# Mutating a minibinder against an E. coli chitin-binding domain

The target is the chitin-binding type-3 domain of a probable bifunctional chitinase/lysozyme from Escherichia coli.

Target sequence: AKAWSASTVYVKGDRVVVDGQAYEALFWTQSDNPALVANQNATGSNSRPWKPLGKAQSYSNEELNNAPQFN

Starting binder sequence: DPGKTAKEIAMDVRNEIVEAMNNGETLTDNMLIDVILRHGKSFLIHNPGKAKEYIRFARKELKKVIPAKKAEAVIKTAAKAIKTIVAAALQ

Modelled complex:
Amino acid sequence: AKAWSASTVYVKGDRVVVDGQAYEALFWTQSDNPALVANQNATGSNSRPWKPLGKAQSYSNEELNNAPQFN
Amino acid sequence: DPGKTAKEIAMDVRNEIVEAMNNGETLTDNMLIDVILRHGKSFLIHNPGKAKEYIRFARKELKKVIPAKKAEAVIKTAAKAIKTIVAAALQ
Repeated sequence: AKAWSASTVYVKGDRVVVDGQAYEALFWTQSDNPALVANQNATGSNSRPWKPLGKAQSYSNEELNNAPQFN
Repeated sequence: DPGKTAKEIAMDVRNEIVEAMNNGETLTDNMLIDVILRHGKSFLIHNPGKAKEYIRFARKELKKVIPAKKAEAVIKTAAKAIKTIVAAALQ
């Protein structure tokens, strides 16, 4: 996942990293810093765009094999 | 047809909104904008010159399923965000 950028438009499913923590957009968002608790939906709130995923581990090489998850 | 037209993508937007309504989901402005942007991003990455056409059809399809005043407000925001998405894709 790429570092979050304040100017980039994100849509549902997009993932970003801030300070080693990963987040997934729950709906479109722009300029909403995921590191700010006010922008995080850890408790199921519908008004906050970023879902915390935990630390953004450097698994890029391992990810090349597969990442069986999903829907 | 190996590619969808702007009209067909806009119909996909309407279909997703109808499905959300059938599932009892709340249709917030942000979720409506998100649907338009997600389908638009996928289409416009390969068809960057068709943004205005896509927005025109998306406006029409949205008005079939939500009040026109709400559709215009949602489309205004989505069109602004689409310009950013297209600019990034042309980089």

Nothing here comes from a measurement: every structure and every outcome is a computed prediction.

Round 1. Does N30→F, in the binder's second helix, favor or disfavor binding to the target? Result: It is predicted to disfavor binding strongly. In the starting design, N30 lies against target F27 and W28, two aromatic loop residues, and hydrogen-bonds to W28. With phenylalanine, the binder cannot be placed reliably on the target. The ring cannot make that side-chain hydrogen bond and is probably too bulky for the site. The starting design remains the template, the best design so far, on which the next mutations are made.

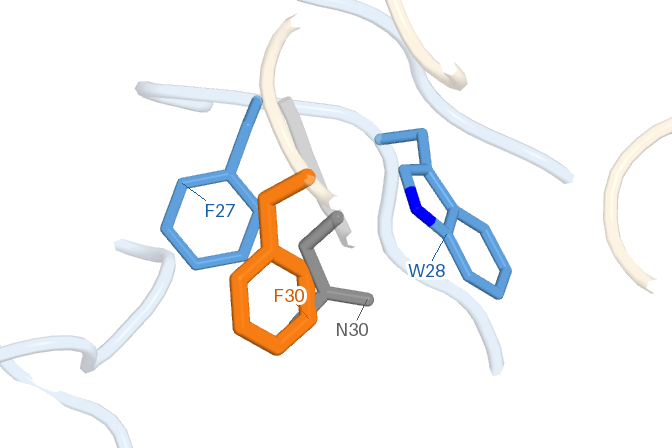
N30→F beside target F27 and W28, with the old side chain in gray, the new one in orange and target residues in blue. Throughout, dashed lines are the polar contacts of just the one model drawn; the text goes by what most predictions agree on, which may be fewer bonds.

Round 2. Is the A81→P variant, altered in helix 4, an improvement over the template? Result: Yes, a slight predicted improvement. Alanine touches only target V9, whereas proline reaches both V9 and W28, suggesting that its compact nonpolar ring fits this surface a little better. Elsewhere, binder K41 gains a hydrogen bond to the V9 backbone and binder T84 meets target Q30, while binder T77 loses its packing against W28. A81→P is carried forward.

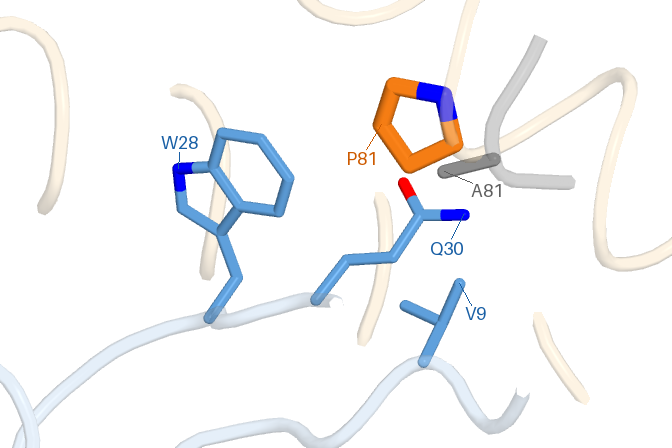
A81→P with target V9, W28 and Q30.

Round 3. Is the T28→S variant a stronger binder than the template? Result: No, it is predicted to be equivalent. The mutation removes a methyl group from a binder loop, and neither side chain makes lasting contact with the target. Binder M31 picks up a contact with target N46, to no evident benefit. The template is unchanged.

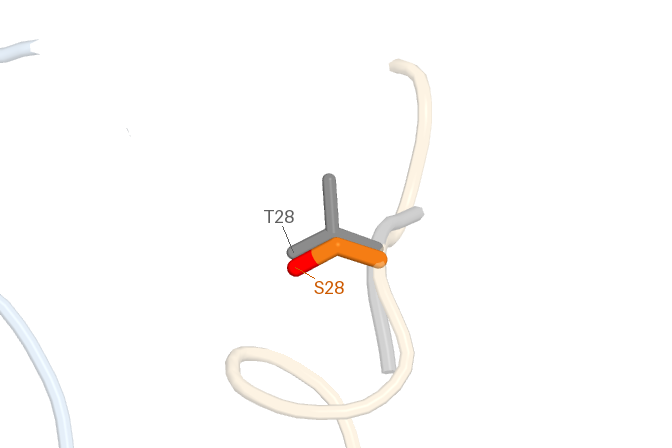
T28→S, with no target residue near enough to show.

Round 4. How would T5→S/T28→S/K83→A change the binder's engagement with the target? Result: Predicted engagement stays about the same. Binder positions 5 and 28 lie in loops and position 83 in helix 4. None engages the target before or after, which may be why trimming them matters little. The mutations are not kept.

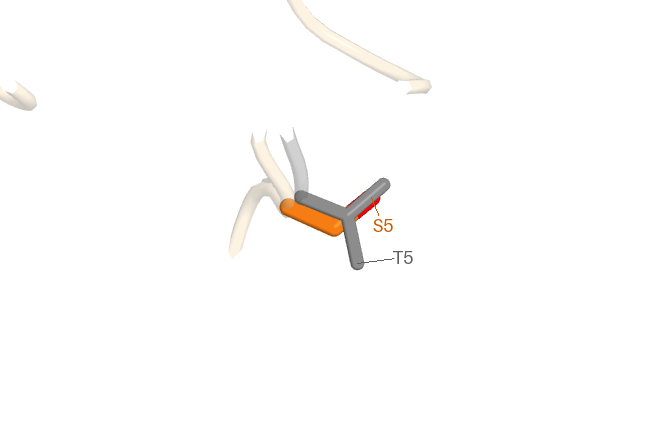
T5→S, with no target residue in range.

Round 5. Would the T28→S/M31→E/I55→T variant bind the target better or worse than the template? Result: Better, according to the prediction. In helix 2, M31 has no persistent target contact, while the glutamate replacing it just grazes target F27. Binder position 28 and position 55, in helix 3, stay clear of the target. T28→S alone makes no difference in round 3, which points toward the other two mutations or the combination, but so faint a contact hardly explains the gain. All three enter the template.

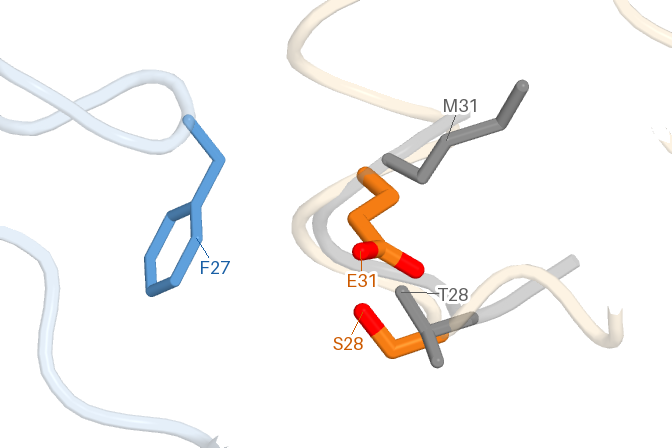
M31→E and T28→S with target F27.

Round 6. Does K50→A/A58→V/P81→A favor or disfavor binding? Result: It is predicted to do neither. Binder positions 50, in a loop, and 58, in helix 3, are off the interface. The restored A81 touches target V9 and W28 as proline does. Binder T77 regains its contact with W28, while binder T84 loses a hydrogen bond to target Q30. Either small side chain seems acceptable at position 81, although the accompanying mutations could mask a difference. The template stays as it is, with P81.

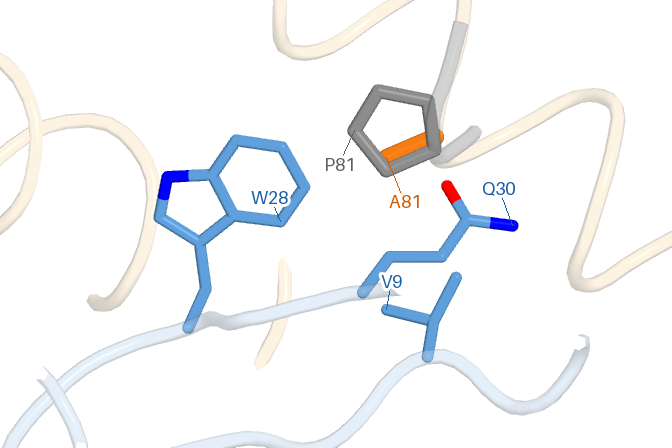
P81→A with target V9, W28 and Q30.

Round 7. Is the P81→W/T84→Y/I85→M variant an improvement over the template? Result: No, it is a large predicted step backward. In the template, all three helix 4 residues rest against target V9, with P81 also touching target W28 and T84 hydrogen-bonding to target Q30. The variant yields no trustworthy bound arrangement. Two large aromatic rings probably overfill this close-fitting patch, though no single mutation can be blamed. All three are dropped.

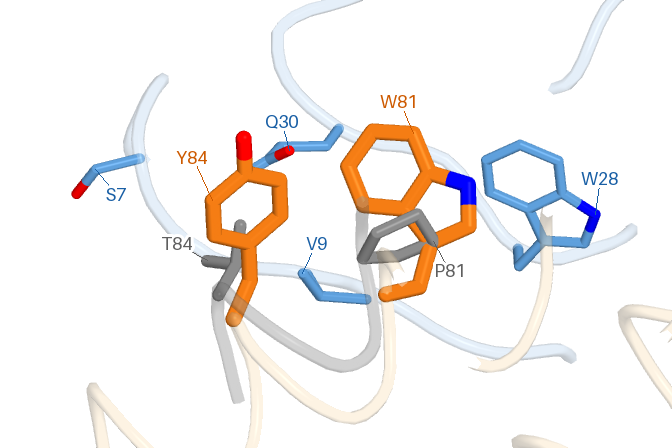
P81→W and T84→Y with target S7, V9, W28 and Q30.

Round 8. Is the R56→K variant a stronger binder than the template? Result: No, computed binding is equivalent. This helix 3 mutation preserves the positive charge, and neither arginine nor lysine holds a contact with the target. The template keeps R56.

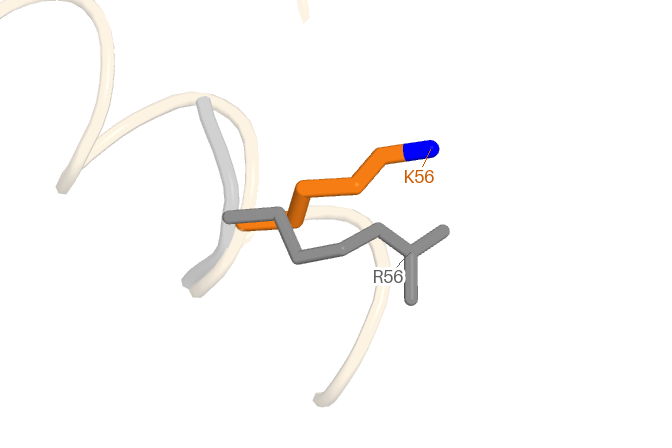
R56→K, with no target residue close enough to draw.

Round 9. How would T77→L, in helix 4, change the binder's engagement with the target? Result: It weakens predicted engagement. Threonine brushes target W28, whereas leucine makes no consistent target contact. A larger hydrophobic side chain near a tryptophan therefore does not guarantee more packing. The lost contact is slight and may not be the whole explanation. T77 stays.

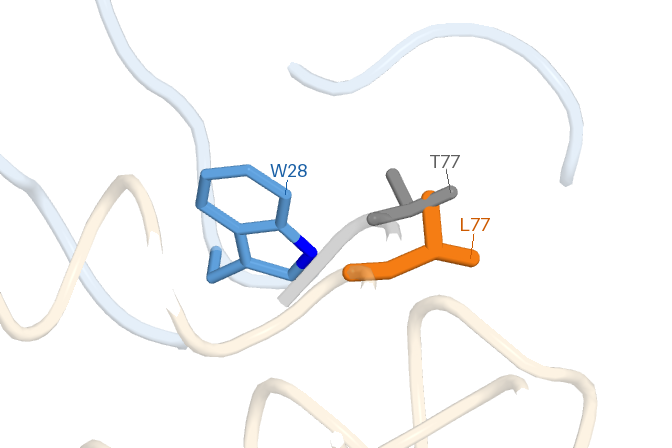
T77→L with target W28.

Round 10. Would the D12→E/F57→L/A73→E variant bind better or worse than the template? Result: It is expected to bind worse. These positions, in binder helices 1, 3 and 4 respectively, have no stable target contacts in either design, so contacts do not explain the loss. An effect on the binder's own packing or charge is possible. The variant is set aside.

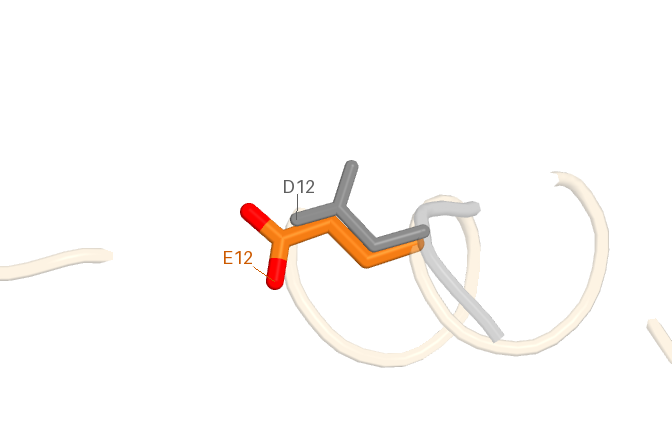
D12→E, with no target residue nearby.

Round 11. Does N30→Y/E31→V favor or disfavor binding? Result: It strongly disfavors binding in the prediction. In the template, N30 nestles against target F27 and W28 and hydrogen-bonds to W28, while E31 only skims F27. No dependable binding geometry emerges for the variant. Given round 1, an aromatic ring at position 30 is the likely cause, though E31→V may contribute. Neither mutation is kept.

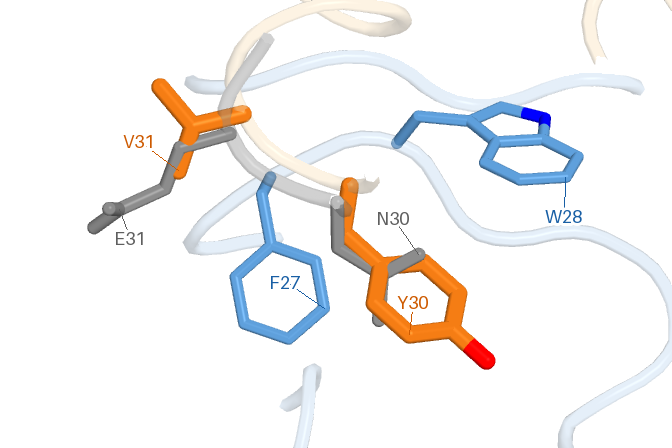
N30→Y/E31→V with target F27 and W28.

Round 12. Is the M21→R variant an improvement over the template? Result: Yes, it is a predicted improvement. Position 21 lies in binder helix 1, and neither side chain makes sustained contact with the target, so the interface offers no direct explanation. Exchanging a nonpolar side chain for a charged one might suit the binder's own surface. M21→R joins the template.

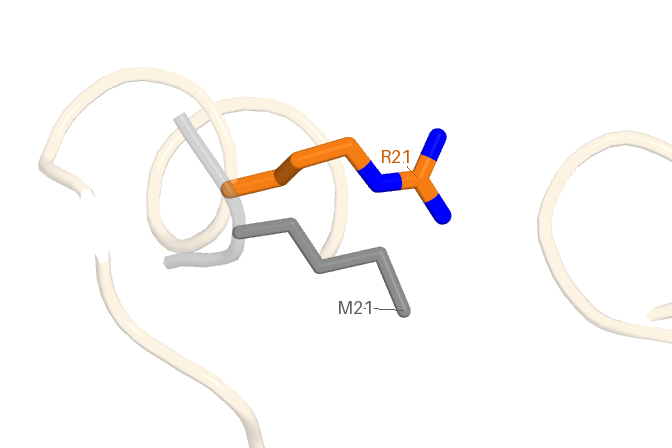
M21→R, with no target residue within drawing distance.

Round 13. Is the N22→K variant a stronger binder than the template? Result: No, the two are modeled as equivalent. This adds a positive charge at the next position in helix 1, again without target contact before or after. Extra positive charge in this region is apparently not enough by itself to help. N22 is retained.

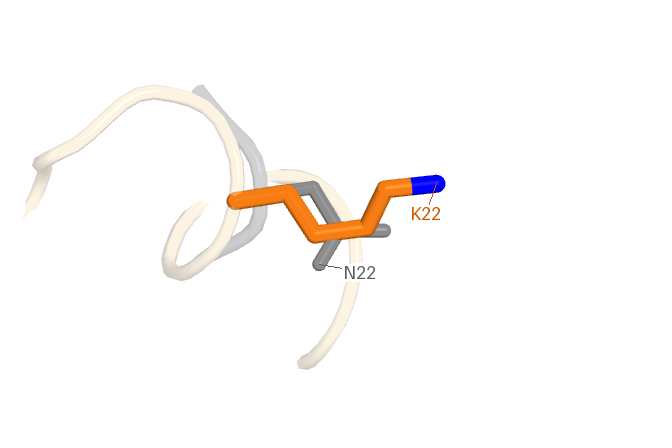
N22→K, with no target residue close by.

Round 14. How would I33→F/D34→Y/T84→Q change the binder's engagement with the target? Result: It greatly weakens predicted engagement. In helix 2 of the template, I33 leans on target W28, and D34 hydrogen-bonds to the backbone of target K12 and W28 while fitting against K12, F27 and W28. In helix 4, T84 touches target V9 and Q30 and hydrogen-bonds to Q30. The variant's position on the target is too uncertain to assign contacts. A short carboxylate suits a close approach to backbone amides, which tyrosine is unlikely to reproduce, but the other two mutations could also disturb the fit. The template stands.

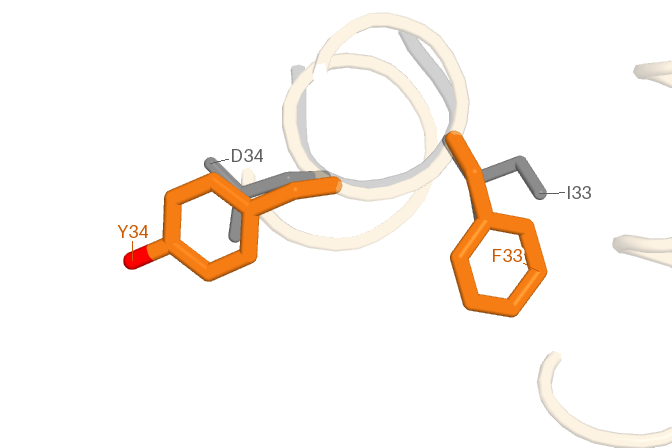
D34→Y and I33→F, with the old binder overlaid on the new pose and no target residue near enough to draw.

Round 15. Would the K7→L/S42→D variant bind better or worse than the template? Result: Slightly better, by prediction. Binder positions 7, in helix 1, and 42, in helix 2, form no regular target contacts in either version. The pair makes the binder's net charge more negative, but contacts do not account for the small gain, and neither mutation is tested alone. Both are carried forward.

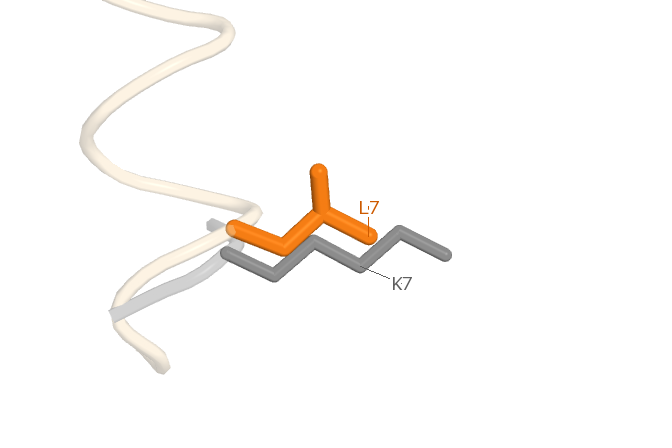
K7→L, with no target residue in the vicinity.

Round 16. Does T55→I favor or disfavor binding? Result: Neither, as computed. This restores the starting residue in binder helix 3, with no target contact either way. Together with round 3, it leaves M31→E as the likeliest source of the gain in round 5, though that is an inference across different templates. T55 remains.

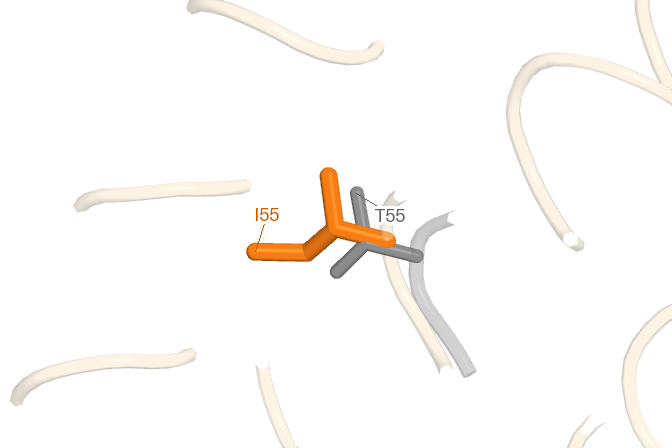
T55→I, with no target residue near enough to appear.

Round 17. Is the R38→F variant, altered in helix 2, an improvement over the template? Result: No, it is predicted to be a major step backward. Arginine lies against target V11, whereas phenylalanine contacts target K12 instead. Binder D34 loses its packing with K12 and its hydrogen bond to that residue's backbone, and binder N30 loses contact with target F27. Binder E16 and D34 gain salt bridges to K12, and binder K41 reaches V11, but these apparently cannot make up for the original close fit. R38 stays.

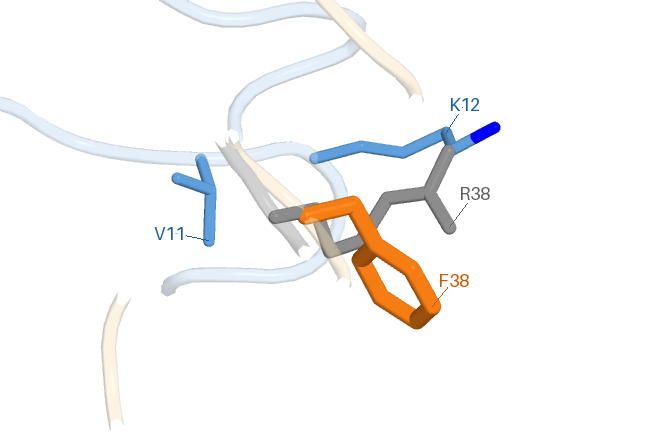
R38→F with target V11 and K12.

The best design overall is the template established in round 15, which carries K7→L/M21→R/T28→S/M31→E/S42→D/I55→T/A81→P. It is predicted to bind far better than the starting design, with moderate confidence in its modeled interface.

Final binder sequence: DPGKTALEIAMDVRNEIVEARNNGETLSDNELIDVILRHGKDFLIHNPGKAKEYTRFARKELKKVIPAKKAEAVIKTAAKPIKTIVAAALQ

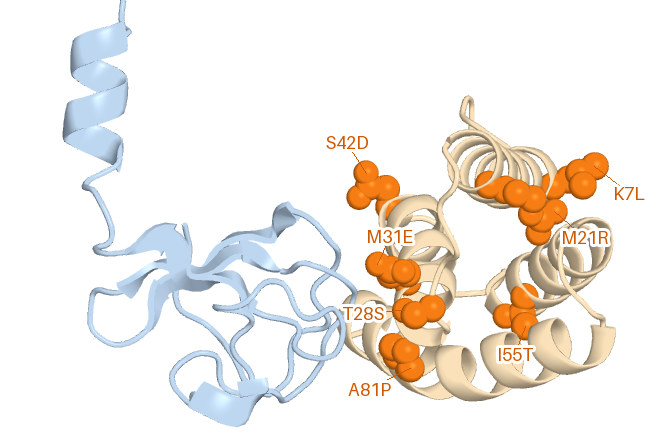
The final complex, with the target in pale blue, the binder in pale orange and side chains that differ from the start as orange spheres.

The predictions favor a binder whose helices 2 and 4 fit closely against the target's loops, especially around W28 and V9. On helix 2, they favor short polar side chains at two positions: N30 to hydrogen-bond with target W28, and D34 to reach the backbone of target K12 and W28. Aliphatic I33 and L37 cover W28, R38 rests on target V11, and K41 forms a salt bridge with D14 on a target strand. The case for L37 and K41 rests on contacts alone, since neither is mutated.

On helix 4, the predictions favor modest side chains around target V9: proline or alanine at 81, threonine at 84, which also hydrogen-bonds to target Q30, and isoleucine at 85. Outside this core, they favor R21, probably E31 and, slightly, the L7/D42 pair, for reasons the contacts leave open.

They disfavor leucine at 77 and the D12→E/F57→L/A73→E combination. Above all, they argue against large aromatic replacements at the binder's contact positions: every variant that introduces them, at 30, at 38, at 33 and 34 together or at 81 and 84 together, is predicted to bind far worse.